# Shaping a nanobody against lipoate–protein ligase

The target was lipoate–protein ligase from Thermoprotei.

Target sequence: MLRKFVFKAKKGLIRVKVDANGTIHEIQITGDFFIYPEEALPLLEKKLIGTPYEKEEVKRAISSFVRENNVQMPFVTEEDFVRAIMGES

Starting nanobody, numbered sequentially rather than by an antibody scheme: QWQLVESGGGLVQAGGSLRLSCTASGFTGSIRIMGWYRQTAGNEREWVAFIRSDGDLAYADSVKGRFTISRDNAKNTVYLQMNSLKPEDTAVYYCAAKRLASESRGGHKYYWGQGTPVTVSS

Folding the sequences together gives this model.
């Protein structure tokens, strides 16, 4: 099932297109944010493929990814990405 | 061809001040985010301060209250006023820029300057 979300974070905007049916099959994350290193975003998208589409599973995947890859995000937080992906608003 | 040109680096005594500037030219379209990373020898780049074209700011905890970022959108220029400098601020300072967000995967390209060295002596 394809879903499109726009999440307004405190200091940014996160757009998500996610196709999931129990697990994530495809995901695109775009928006008004800065993430370092540059390759982190496509690698996060790749890591999320196959993740169960449930808040705690998405949260766990993002948290481990950010830690493992020393990801820096000046404007947005890990929770902002979780909420954007899950369509919370 | 696009360019990001930094200036204002140099040698300064602890407690002193420096003002960095970075001018963007040759970009096709709007530059949404501009700011500064720094890098010490043997370490990854760490973010310092960023400013969006709408004026929203972000500062690393290590520089809050000492550094001020500002931007002149008409000149595509970002400034970093560095006050109360410490030896720990010694680094190469890199200007960074990101254009408008895209709804496609190709819209997250970041642009980097050549770097301007800052040395703070004790």
């Amino acid at each position: 099932m394809l879903r499109k979300f726009v999440f307004k974070a405190k200091k940014g905007l996160i757009r998500v297109k996610v196709d999931a049916n129990g697990t994530i099959h495809e995901i695109q994350i775009t928006g008004d944010f800065f993430i370092y290193p540059e390759e982190a975003l496509p690698l996060l998208e790749k890591k999320l493929i196959g993740t169960p589409y449930e808040k705690e599973e998405v949260k766990r995947a993002i948290s481990s990814f950010v830690r493992e890859n020393n990801v820096q995000m000046p404007f947005v937080t890990e929770e902002d990405f979780v909420r954007a992906i899950m369509g919370e608003s | 061809q696009w360019q990001l040109v930094e200036s204002g680096g140099g040698l300064v005594q602890a407690g002193g001040s420096l003002r960095l500037s970075c001018t963007a030219s040759g970009f096709t379209g709007s530059i949404r985010i501009m700011g500064w990373y720094r890098q010490t020898a043997g370490n990854e780049r760490e973010w310092v301060a960023f400013i969006r074209s709408d004026g929203d700011l972000a500062y690393a905890d290590s520089v809050k209250g000492r550094f001020t970022i500002s931007r002149d959108n008409a000149k595509n220029t970002v400034y970093l006023q560095m006050n109360s400098l410490k030896p720990e601020d010694t680094a190469v300072y890199y200007c960074a820029a990101k254009r408008l967000a895209s709804e496609s995967r190709g819209g997250h390209k970041y642009y980097w300057g050549q770097g301007t060295p800052v040395t703070v002596s004790s």

Every structure and effect described here rests on computed predictions, not measurements.

## CDR3 and its surroundings

The first mutation, S104H, replaced a CDR3 serine that only grazed target T30. I'd call it neutral for predicted binding. H104 found no lasting partner, which probably explains why. Only predicted improvements were carried forward, so the starting design stayed.

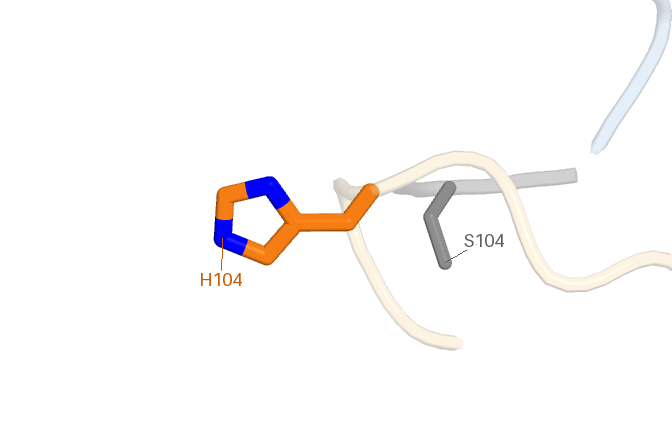
S104H with the old binder laid onto the new pose, the old side chain gray and the new orange; target residues, blue in close-ups, are too distant to appear. Only one of the repeated predictions is pictured each time, with dashes for its possible hydrogen bonds; the text follows the consensus of the predictions, so the two can differ.

Y110I changed a CDR3 tyrosine that lay against target F34, I35 and E38 and hydrogen-bonded to the I35 backbone. The predicted binding call was a gain, and the mutation was kept. I110 touched target F34, Y36 and E38, retaining a backbone bond to E38. A branched hydrocarbon perhaps fitted well enough to outweigh losing the I35 bond and binder K98's hydrogen bonds.

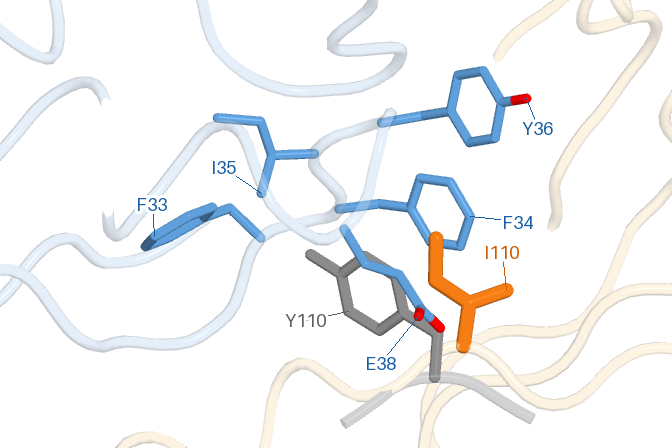
Y110I beside target F33, F34, I35, Y36 and E38.

## Around the target's aromatic loops

F50G/K98M altered a CDR2 ring resting on target F34, P74 and F75, and a CDR3 lysine against target F33 and F34. The takeaway was that predicted binding deteriorated. M98 kept both partners, but G50 only brushed F75, and framework contacts with target Q72 thinned. Lost packing may have hurt, though neither mutation was isolated.

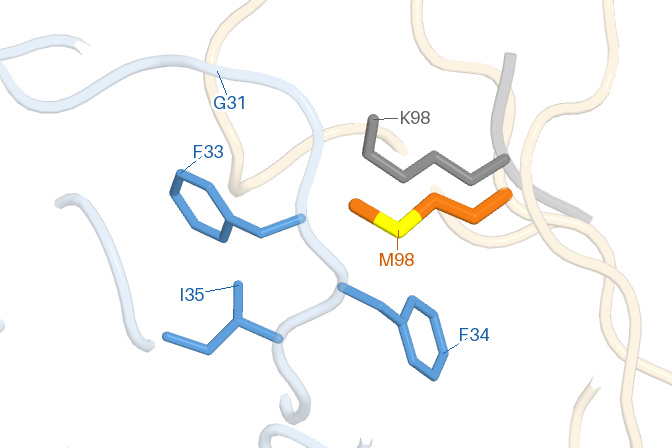
K98M beside target G31, F33, F34 and I35.

In CDR2, S53T/D56N changed a serine with no stable contact and an aspartate skimming target K10, K11 and F75. As modelled, this variant may well have bound more tightly than the best design so far, and both mutations were kept. T53 stayed uninvolved, while N56 settled against K11. The neutral amide may have been easier to bury, but a contribution from T53 remained possible.

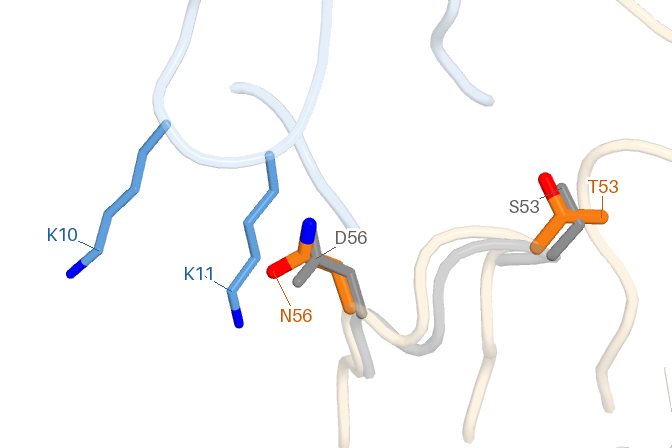
S53T/D56N near target K10 and K11.

F50Y/K98F revisited the ring on target F34, P74 and F75 and the lysine on target F33 and F34. The predicted interface was far worse than that of the best design so far. Y50 kept its partners, F98 held only F34, and binder Y37 lost its hydrogen bond to target Q72. Either new side chain could have crowded this patch.

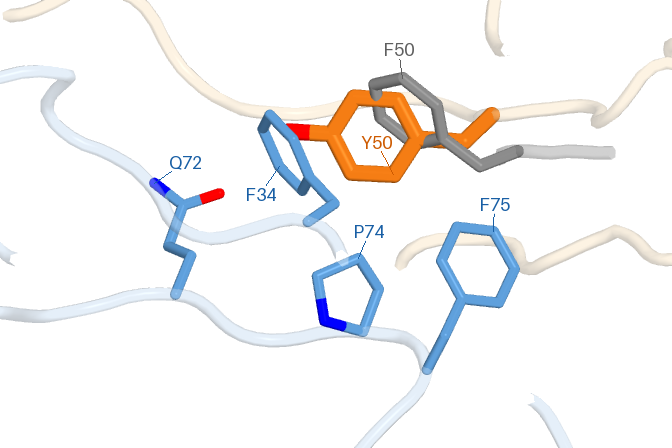
F50Y beside target F34, Q72, P74 and F75.

I33T/I110F replaced two isoleucines, one in CDR1 touching target F33, F34 and F75, the other touching target F34, Y36 and E38. I'd call it a heavy loser for predicted binding. T33 reached only F34, and F110 traded Y36 for target I35. The smaller, polar threonine probably covered the aromatic rings poorly, though F110 may have shared the blame.

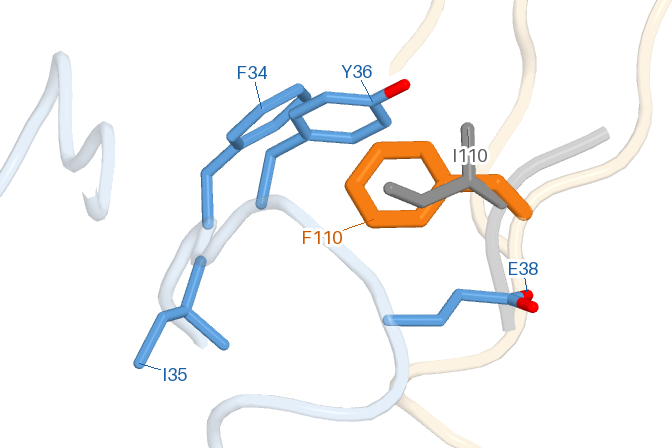
I110F beside target F34, I35, Y36 and E38.

A58W/H108R changed a CDR2 alanine against target P74 and F75 and a CDR3 histidine against target F33 and L41. The computed binding call was a large loss. R108 formed a salt bridge with target E45, while W58 exchanged P74 for target K11 and binder R52 left F75. Tryptophan's bulk may have disturbed more than the new charge pair repaid.

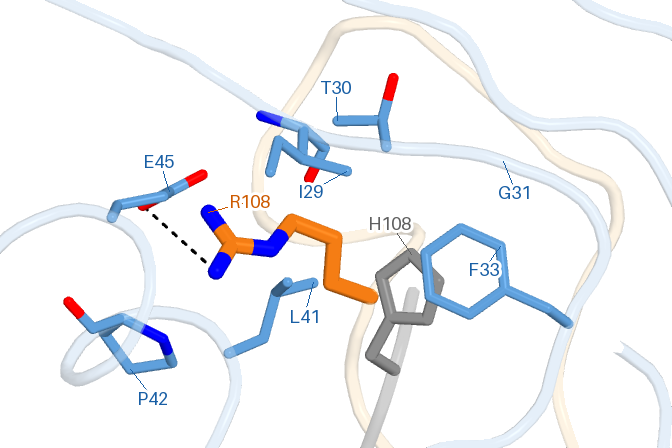
H108R among target I29, T30, F33, L41 and E45.

K98M/I110G altered CDR3 residues that shared target F34, with K98 also touching target F33 and I110 touching target Y36 and E38. The upshot was that predicted binding deteriorated sharply. M98 held only F34, and G110 kept just its backbone bond to E38. Glycine has no side chain to offer, so it likely left hydrophobic surface uncovered.

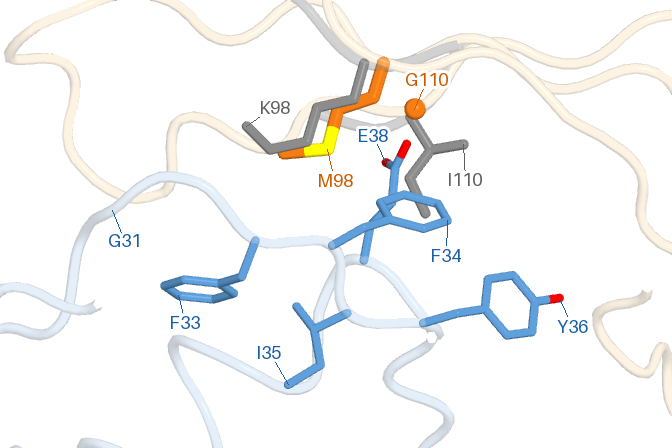
K98M/I110G beside target F33, F34, Y36 and E38.

F50Y/E103V changed the ring on target F34, P74 and F75 and a CDR3 glutamate grazing target Q28 and T30. This variant was expected to bind far less tightly than the best design so far. Y50 retained its contacts and V103 remained peripheral. Both Y50 variants separated binder I33 from target F33 and broke binder Y37's bond to target Q72, suggesting that the added hydroxyl disturbed its neighbors.

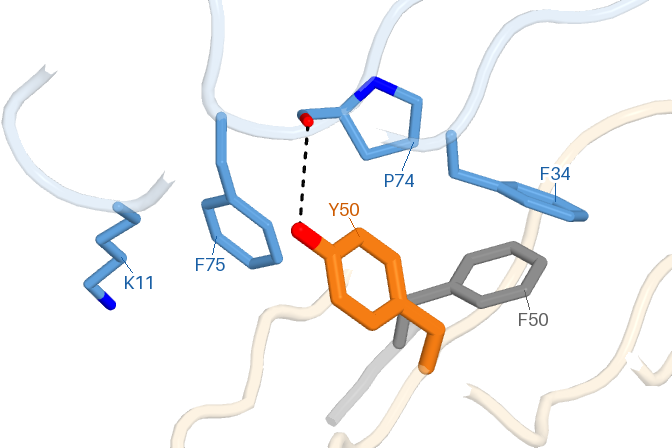
F50Y beside target K11, F34, P74 and F75.

I33P alone replaced the isoleucine spanning target F33, F34 and F75. The modelled interface came out far worse. P33 touched only F34, as threonine had. Isoleucine's reach therefore seemed important, although proline may also have strained the backbone.

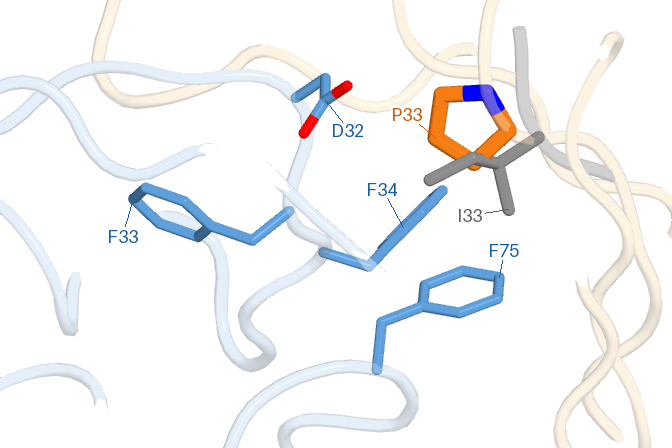
I33P beside target D32, F33, F34 and F75.

## CDR2 and the rim of the site

R52N/I110Y replaced a CDR2 arginine that salt-bridged target D32, bonded to the target's K11 and D32 backbones and touched its F75, along with the isoleucine on target F34, Y36 and E38. I'd call this a loser by a wide margin for predicted binding. N52 made only glancing contacts, and Y110 swapped Y36 for target I35. Since isoleucine had already outperformed tyrosine, the reversal probably contributed.

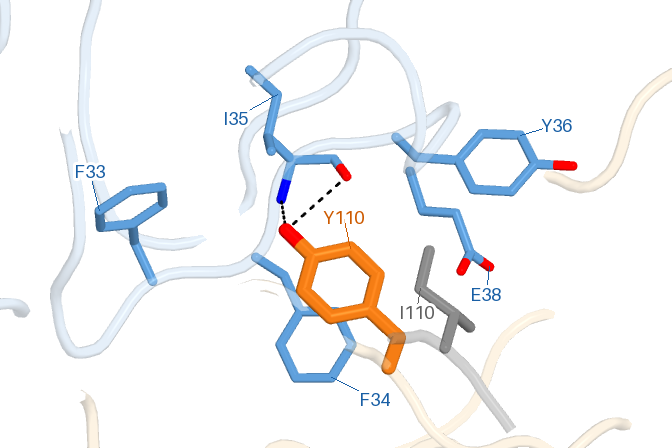
I110Y beside target F33, F34, I35, Y36 and E38.

F50G/R52N removed both the ring on target F34, P74 and F75 and the arginine paired with target D32. The predicted binding call was a gain, and both mutations were kept. G50 hardly met the target, N52 bonded to the target's K11 backbone, and framework residues E44 and R45 gained hydrogen bonds to target Y36. Each mutation had lost with another partner, so shrinking these neighbors together perhaps let the nanobody settle differently.

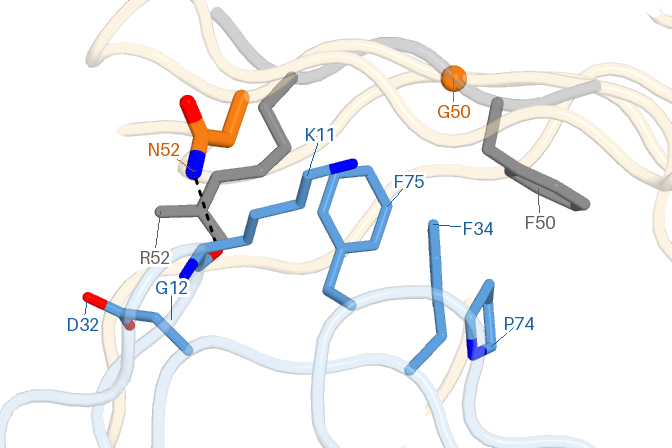
F50G/R52N among target K11, D32, F34, P74 and F75.

D54G/H108Y changed a CDR2 aspartate skimming target K8 and the histidine now lying on the target's helical E38, L41 and P42. The takeaway was a steep fall in predicted binding. G54 had no lasting contact, and Y108 missed P42. A poorer fit to the helix or a floppier CDR2 could have been responsible.

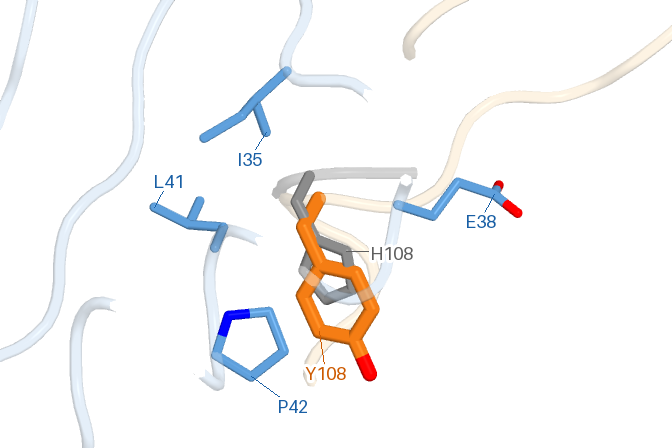
H108Y beside target I35, E38, L41 and P42.

G50V/N56Y enlarged the glycine near target F75 and the asparagine on target K11. The variant was predicted to bind much less tightly than the best design so far. Y56 stayed on K11 and V50 reached target F34, P74 and F75, but binder W47 left F34 and the framework bonds to target Y36 vanished. Refilling position 50 may have undone the new seating.

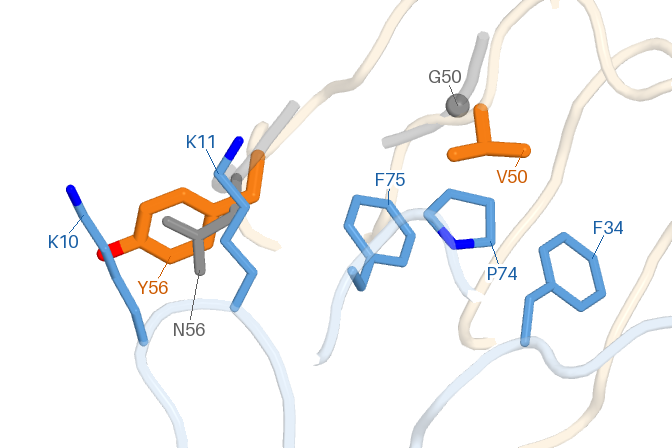
G50V/N56Y among target K10, K11, F34, P74 and F75.

A58D/S104R replaced the alanine on target F75 and the serine grazing target T30. The computed interface was likely better than that of the best design so far, and both mutations were kept. D58 salt-bridged target K11, lay against target P74 and F75, and hydrogen-bonded to the F75 backbone. R104 found no steady partner, making aspartate the likelier contributor, though it was never tested alone.

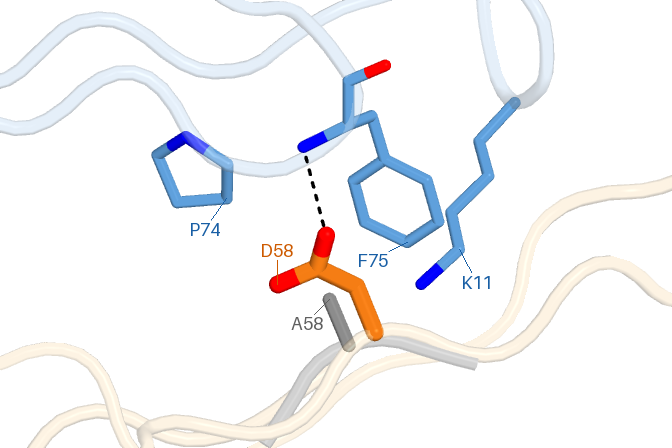
A58D beside target K11, P74 and F75.

G29L/N56D changed a CDR1 glycine without stable contacts and the asparagine on target K11. I'd call it a loser for predicted binding. L29 stayed clear of the target, D56 touched K11 without forming a salt bridge, and binder R32 lost its bridge to target D32. The local contacts did not explain the decline.

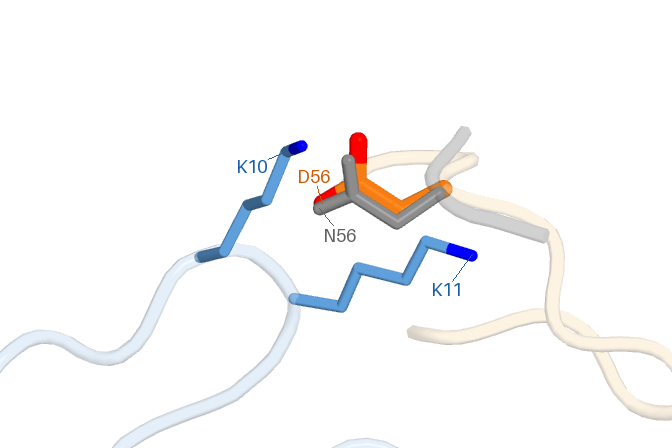
N56D beside target K10 and K11.

N56V/A97W altered that same asparagine on target K11 and a CDR3 alanine just reaching target F34. The predicted binding call was a large loss. Both replacements kept similar contacts, but binder H108 slipped off target E38 and P42, and binder D58 left target P74. Tryptophan may have shifted CDR3, or the amide may have been missed.

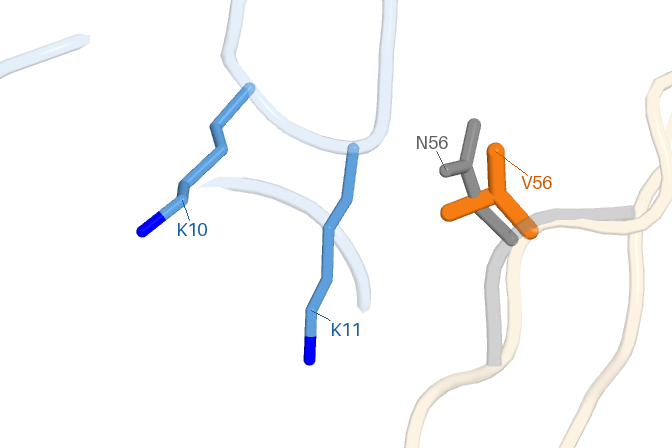
N56V beside target K10 and K11.

R32F/L57F replaced the CDR1 arginine salt-bridged to target D32 and a CDR2 leucine whose backbone bonded to target K11. The upshot was weaker predicted binding. F57 preserved that bond, whereas F32 had no stable contact, pointing to the lost charge pair as the likelier cause.

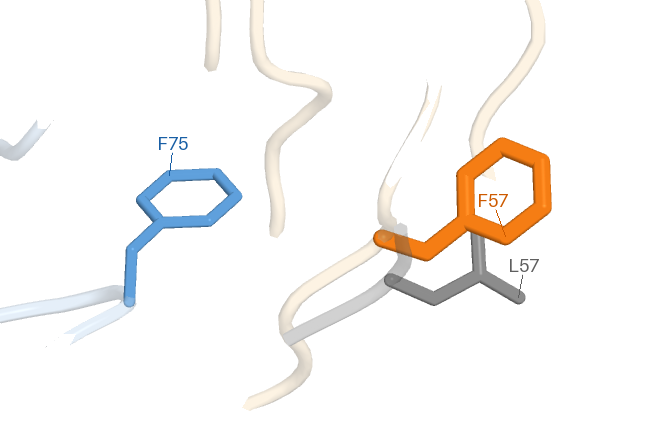
L57F beside target F75.

## What this target wants from a binder

The best design overall carried F50G/R52N/S53T/D56N/A58D/S104R/Y110I. It was predicted to bind far better than the start, with a confidently modelled interface.

Final sequence: QWQLVESGGGLVQAGGSLRLSCTASGFTGSIRIMGWYRQTAGNEREWVAGINTDGNLDYADSVKGRFTISRDNAKNTVYLQMNSLKPEDTAVYYCAAKRLASERRGGHKIYWGQGTPVTVSS

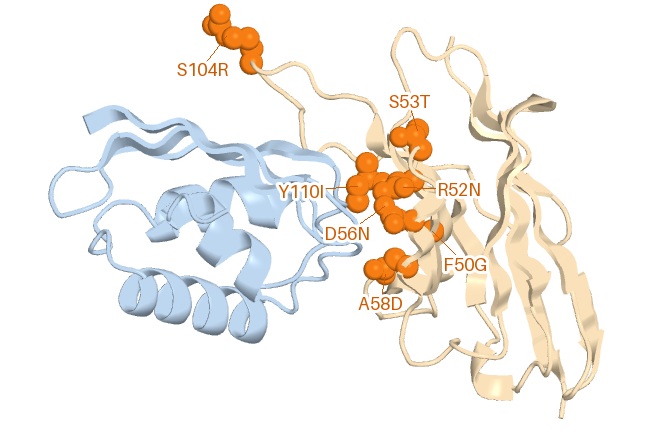
The final complex, with the target pale blue, the binder pale orange and the changed side chains as orange spheres.

The predictions favored branched hydrophobic side chains at binder positions 33 and 110, covering target F33, F34, Y36 and F75 with support from framework Y37, W47 and W112. Around that core, they favored binder R32 opposite target D32, and binder N52, N56 and D58 around target K11. Binder K98 on target F34 and binder H108 on the target's helix also persisted, although their replacements were only tested alongside other mutations.

The predictions disfavored shorter side chains at binder position 33, aromatic rings or glycine at 110, and variants adding bulk at 50 or tryptophan at 58 or 97. Glycine at 50 and asparagine at 52 were favored only together, so those neighbors are best judged as a pair.